Q: The target is a GIY-YIG domain-containing protein from Candidatus Pacearchaeota: MAWGRKKSGSVYFLRSTRANGAKQTYTGSTTRSVSTRLGEHKKSIGTKKSWVGRGTGVRLIGSFPSKNPRKAEATIKMRRRERFGY

The starting nanobody, numbered sequentially along its chain, is: QVKLQQSGGGLVQPGGSLRLSCAASESIFFILEAGWYRQAPGNQRELVATISYYGSTNYADSVKGRFTISRDNAKNTVYLQMNNLEPGDTAVYYCNLEAVTRDYRLPAYWGQGTQVTVSS

A model of the two together, with the target as the first chain:
């Protein structure tokens, strides 16, 4: 098996409805299918065990493939924080 | 940064048609979700239609069957085809785009607005 290799996958974007009714975009990544991961997020609604799960609903609004989906996801989250953290 | 260029709109008789366009000008990777909103004087801005990256659409009840939202991903452009227009459709129409840039930012943009007037 390839030593040190990152698994390919996808970065995906969800529109989450928060408990107060607000709409927010959630960024995630997966090495499985986006549809499988979306199903897990939908099942988590109301469980209060994850950020998506603490919302009231979620829908997929986009995705793109990536050779290093965790790094791409982290970069997106970091750059959102830079924009709004200042 | 990225600017949206809206086009289309104008004055039309009841029953007429118009096509609105909203194009992002440069450095985006792709549009995640786009929508058209409208605002008549004295009213709150209301949602008209949305379209996801995958082409899934949603419409306000008042425009179902008459309006069609579409997108051309190669041109980073979103359209609103408005058929069988009624005086109640008179408003300023705004596009809204949520995008991903090539440097992994998720900006959201509003167009400048386009007047649509349906004379009775």
């Amino acid at each position: 098996m390839a030593w040190g290799r990152k698994k390919s996958g996808s970065v995906y974007f969800l529109r989450s409805t928060r408990a107060n009714g607000a709409k927010q975009t959630y960024t995630g990544s997966t090495t499985r299918s986006v549809s499988t991961r979306l199903g897990e997020h939908k099942k988590s609604i109301g469980t209060k065990k994850s950020w998506v799960g603490r919302g009231t609903g979620v829908r997929l609004i986009g995705s793109f493939p990536s050779k290093n989906p965790r790094k791409a996801e982290a970069t997106i989250k970091m750059r959102r924080r830079e924009r709004f953290g200042y | 940064q990225v600017k949206l260029q809206q086009s289309g709109g104008g004055l039309v008789q009841p029953g007429g048609s118009l096509r609105l366009s909203c194009a992002a000008s440069e450095s985006i990777f792709f549009i995640l979700e786009a929508g058209w909103y409208r605002q008549a004087p004295g009213n709150q801005r209301e949602l008209v239609a949305t379209i996801s990256y995958y082409g899934s659409t949603n419409y306000a009840d008042s425009v179902k069957g008459r309006f069609t939202i579409s997108r051309d991903n190669a041109k980073n452009t979103v359209y609103l085809q408005m058929n069988n227009l009624e005086p109640g459709d008179t408003a300023v129409y705004y596009c809204n785009l949520e995008a991903v840039t090539r440097d992994y930012r998720l900006p959201a943009y509003w167009g400048q607005g386009t007047q649509v007037t349906v004379s009775s």

A: All structures and shifts in binding discussed here come from computation, not measurement.

Q: What happens when the nanobody's Tyr54 goes to Phe and Glu98 to Tyr?

A: This candidate underperforms the starting template in silico. In CDR2, Phe54 still touches target Leu60 and Gly62 but loses the hydrogen bonds to Ser63. In CDR3, Tyr98 gives up a salt bridge to target Arg15, a plausible cost, though neither change is tested alone.

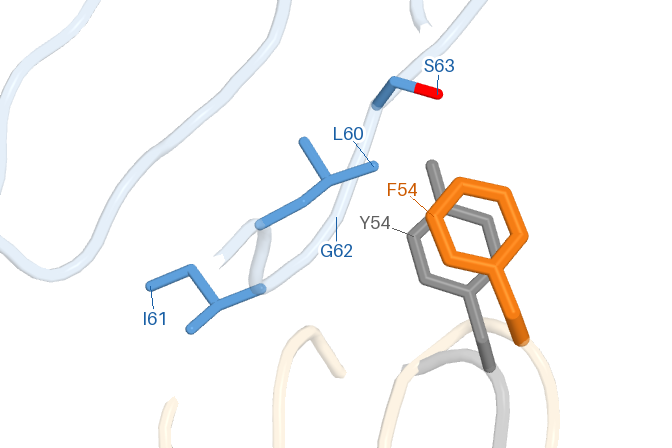
Tyr54 to Phe beside target Leu60 through Ser63, with the old side chain gray, the new orange and the target blue. Here and below, any dashes link polar atoms that lie close in one sampled model; the text goes by what most predictions agree on, which may be fewer bonds.

Q: What about Glu33 to Thr with Asp103 to Asn?

A: It underperforms badly in silico, with no reliable pose. Glu33 in CDR1 had paired with target Arg15 and Arg59, while Asp103 in CDR3 hydrogen-bonded through its backbone to target Arg79. Removing two negative charges probably suits this arginine-rich surface poorly.

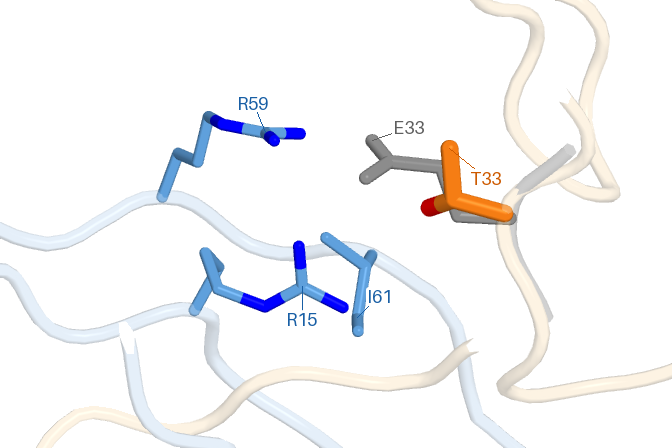
Glu33 to Thr, overlaid on the template's pose near target Arg15 and Arg59.

Q: And Glu33 to Lys with Asp103 to Phe?

A: The candidate heavily underperforms in silico and finds no convincing placement. Both acids are gone, and Lys33 would bring positive charge toward the target arginines that Glu33 attracted.

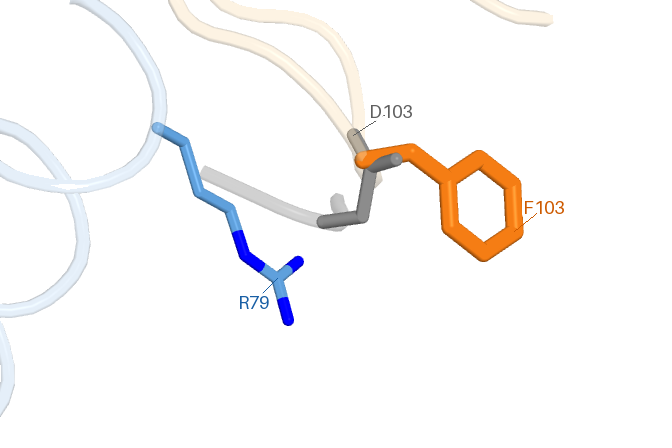
Asp103 to Phe, overlaid on the template's pose near target Arg79.

Q: How do Tyr104 to Gly and Leu106 to Glu fare in CDR3?

A: They underperform by a wide margin in silico, leaving the pose uncertain. Tyr104 had covered target Phe64 and the helix residues Ala72, Thr75 and Ile76; Leu106 lay against target Phe13. Deleting one side chain and charging the other likely spoils this hydrophobic packing.

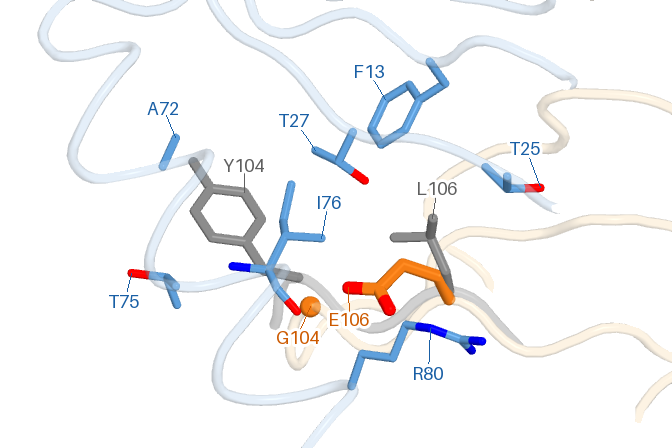
Tyr104 to Gly and Leu106 to Glu, overlaid on the template's pose near target Phe13 and Ile76.

Q: What follows from Leu32 to Val with Tyr54 to Asp?

A: In silico the pair underperforms severely, without a dependable pose. Leu32 in CDR1 had touched target Phe13, Ile61 and Gly62. Asp54 would put a charge beside target Leu60, which may be unfavorable.

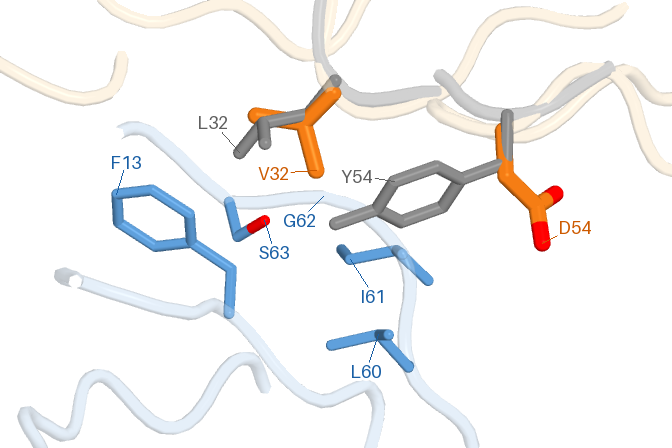
Leu32 to Val and Tyr54 to Asp, overlaid on the template's pose near target Phe13 and Leu60 through Ser63.

Q: What of Tyr104 to Phe and Arg105 to Gln?

A: This one underperforms in silico. Phe104 keeps the tyrosine's partners. Gln105 still rests on target Arg79, now without a like charge, and adds a hydrogen bond to target Arg83. These contacts do not explain the decline.

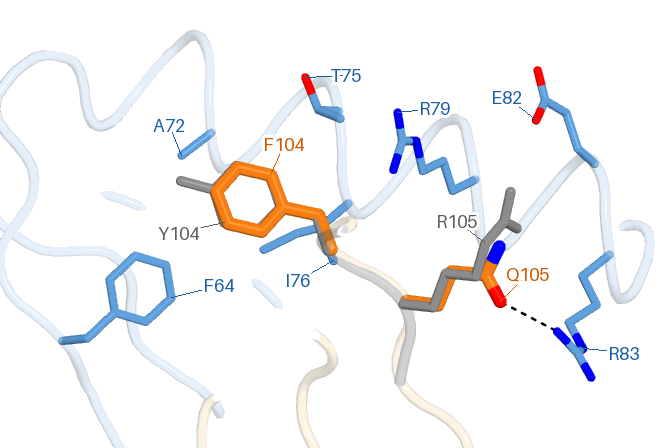
Tyr104 to Phe and Arg105 to Gln near target Phe64, Ile76, Arg79 and Arg83.

Q: And Tyr104 to Leu with Arg105 to Tyr?

A: The candidate underperforms the template in silico. Tyr105 lies against target Arg79 and Arg83, but Leu104 holds only Thr75 and Ile76, losing Phe64 and Ala72. Leucine may fill this patch less well than a broad ring.

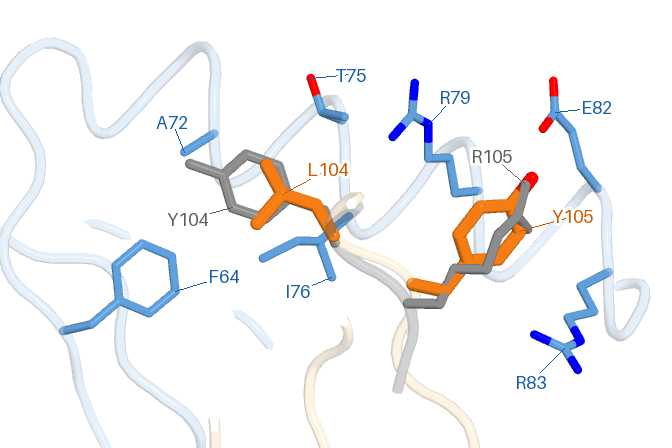
Tyr104 to Leu and Arg105 to Tyr near target Ala72, Ile76 and Arg79.

Q: What comes of Tyr53 to Ser and Pro107 to Gln?

A: The pair outperforms in silico and becomes the template. Ser53 in CDR2 gives up packing on target Gly62 but hydrogen-bonds to the backbone of Ile61. Gln107 in CDR3 reaches target Arg83, where proline had no lasting contact. The nanobody's Phe30 gains target Phe13 and Ser63, while its Tyr104 leaves Phe64. Either change could drive the gain.

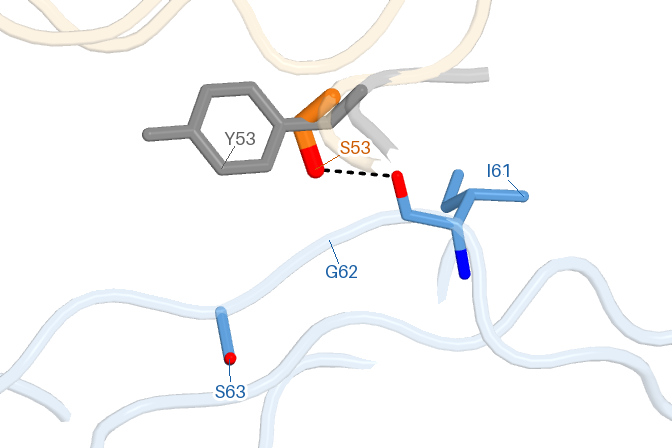
Tyr53 to Ser beside target Ile61, Gly62 and Ser63.

Q: On that template, what do Asp103 to Glu and Arg105 to Trp do?

A: They come out about level in silico, so the template stays. Glu103 preserves the charge and the backbone bond to target Arg79. Trp105 sheds the like charge near Arg79 and adds packing on Arg83, but forfeits this template's salt bridge to target Glu82. The effects may cancel.

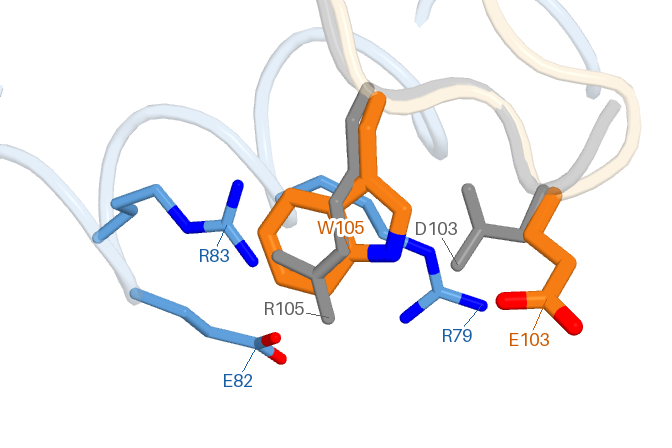
Asp103 to Glu and Arg105 to Trp near target Arg79, Glu82 and Arg83.

Q: How about Tyr104 to Ile with Leu106 to Phe?

A: That underperforms sharply in silico. Phe106 adds target Thr25 and Arg80 to its contact with Phe13, but Ile104 loses Ala72. The nanobody's Phe30 also leaves target Phe13, and its Leu32 and Tyr54 leave Ile61, suggesting a disturbed fit along the target's strands.

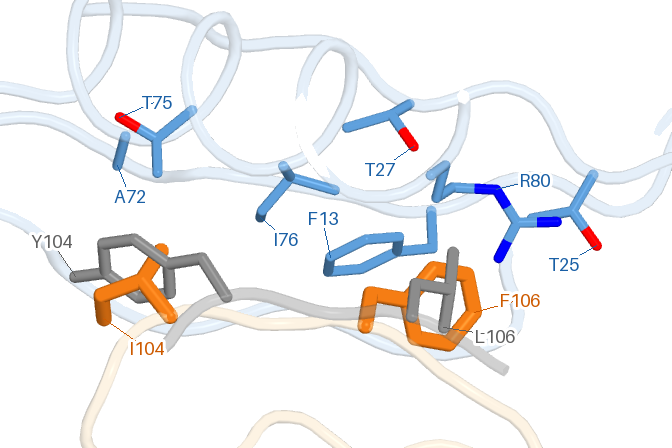
Tyr104 to Ile and Leu106 to Phe near target Phe13, Thr25, Ile76 and Arg80.

Q: And Tyr54 to Thr with Tyr104 to Trp?

A: In silico this roughly ties the template, which is retained. Thr54 keeps only target Leu60, dropping Ile61, Gly62 and the bonds to Ser63. Trp104 keeps the helix contacts and regains target Phe64, so a larger ring seems tolerated.

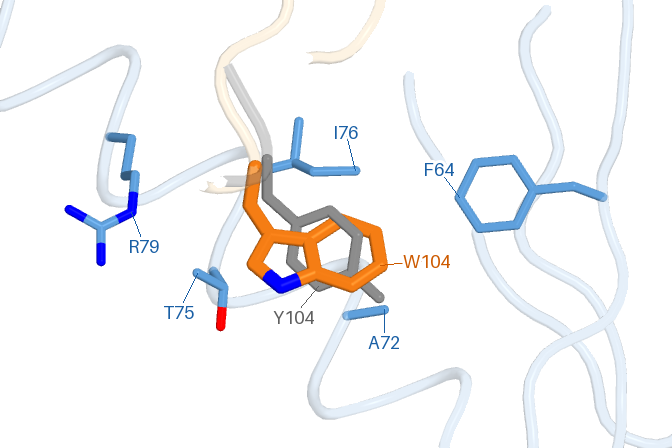
Tyr104 to Trp near target Phe64, Ala72, Thr75 and Ile76.

Q: What about Leu32 to Val with Tyr54 to Thr?

A: This candidate outperforms in silico and takes over as template. Val32 keeps target Phe13 and Ile61, and Thr54 keeps Leu60 and Ile61. Both leave Gly62, and the Ser63 bonds disappear. The nanobody's Ser52 now touches target Ile61, and its Glu98 gains packing on Thr25. Smaller side chains may seat the loops better. Val32 also accompanied Asp54, so the aspartate looks the likelier cause of that earlier drop, although the template differed.

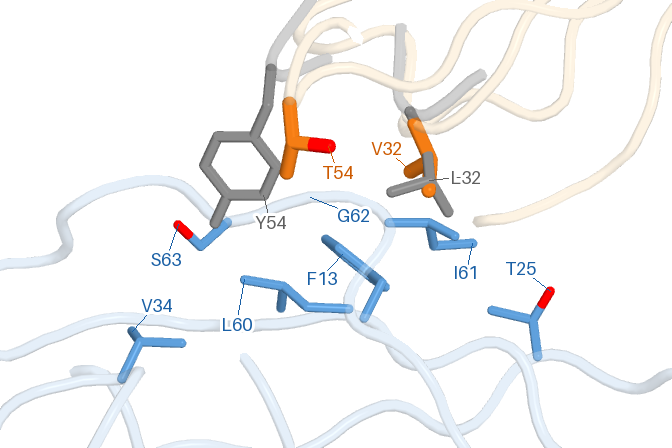
Leu32 to Val and Tyr54 to Thr near target Phe13, Leu60 and Ile61.

Q: From there, how do Val100 to Ser and Leu106 to Tyr fare?

A: They underperform in silico. Tyr106 extends from target Phe13 to Thr25 and Ile76, but Ser100 in CDR3 loses valine's hold on Phe13. The nanobody's Thr54 also leaves target Ile61. Extra bulk apparently fails to make up for these losses.

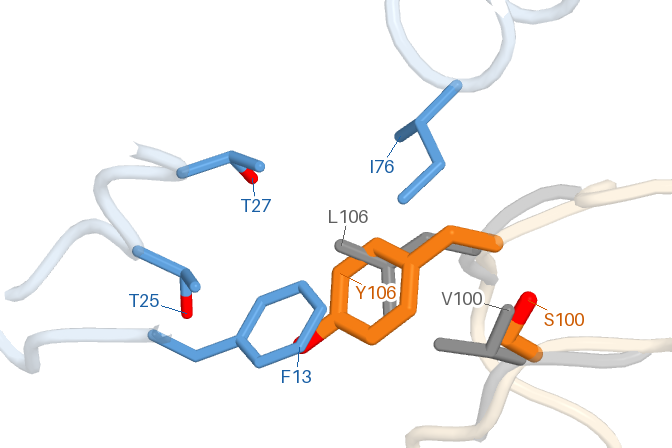
Val100 to Ser and Leu106 to Tyr near target Phe13, Thr25 and Ile76.

Q: What happens with Phe29 to Gln and Tyr104 to Thr?

A: The result greatly underperforms in silico. Phe29 in CDR1 had rested on target Phe64, which Gln29 only grazes. Thr104 retains the tyrosine's helix partners but offers less surface. Losing two aromatic rings probably weakens the modelled packing.

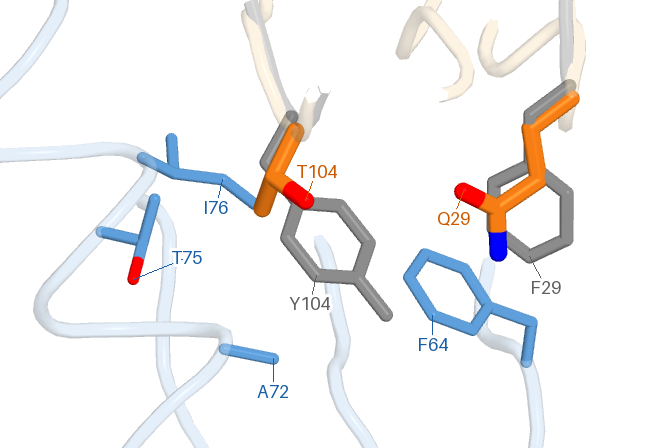
Phe29 to Gln and Tyr104 to Thr near target Phe64, Ala72, Thr75 and Ile76.

Q: And Ser53 to His with Arg105 to Pro?

A: In silico it underperforms by far, and no trustworthy pose emerges. Histidine might upset the hydrogen bonding of Ser53 to the backbone of target Ile61, while proline could distort CDR3 where Arg105 met target Arg79.

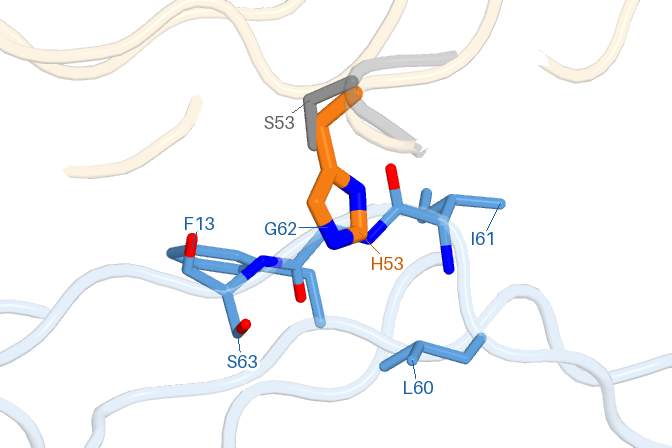
Ser53 to His, overlaid on the template's pose near target Phe13 and Ile61.

Q: What about Glu33 to Asp with Ser53 to Thr?

A: The candidate underperforms drastically in silico and adopts a different pose. Asp33 pairs with target Arg80 instead of Arg15 and Arg59, and Thr53 touches target Phe13 instead of bonding to Ile61. Charge alone may be insufficient at position 33, with glutamate's reach mattering too.

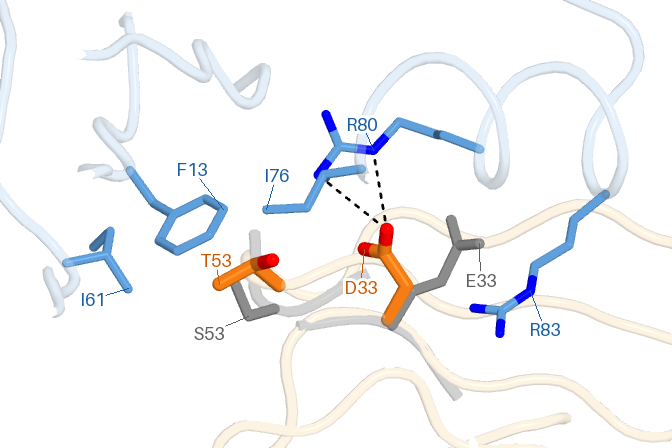
Glu33 to Asp and Ser53 to Thr near target Phe13 and Arg80, with the template overlaid on the new pose.

Q: Which design comes out best overall?

A: The one carrying Leu32 to Val, Tyr53 to Ser, Tyr54 to Thr and Pro107 to Gln. It far outperforms the start in silico, with a confidently predicted interface. Its sequence is: QVKLQQSGGGLVQPGGSLRLSCAASESIFFIVEAGWYRQAPGNQRELVATISSTGSTNYADSVKGRFTISRDNAKNTVYLQMNNLEPGDTAVYYCNLEAVTRDYRLQAYWGQGTQVTVSS

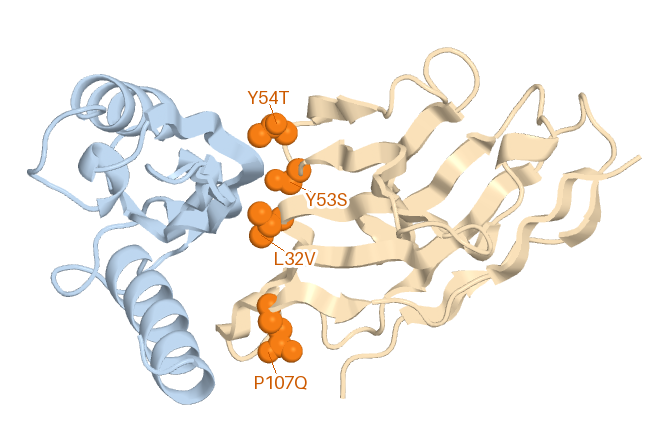
The final complex, with the target pale blue, the nanobody pale orange and the changed side chains as orange spheres.

Q: What does this target want from a binder?

A: The predictions favor glutamates at nanobody positions 33 and 98, facing target Arg15 and, for Glu33, Arg59. They favor hydrophobic cover of target Phe13 and Phe64 by the nanobody's Phe29, Phe30, Val32, Val100 and Leu106, and a large aromatic, tyrosine or tryptophan, at 104 against the target helix. Compact Ser53 and Thr54 suit the target strand at Leu60 and Ile61. An acid at 103 sits by target Arg79, and Gln107 hydrogen-bonds to target Arg83.

Since the changes came in pairs, individual preferences remain inferences. The predictions argue against removing the acids, shortening Glu33, putting aspartate at 54 or proline at 105, replacing the ring at 104 with a smaller side chain, or making the hydrophobic contacts polar.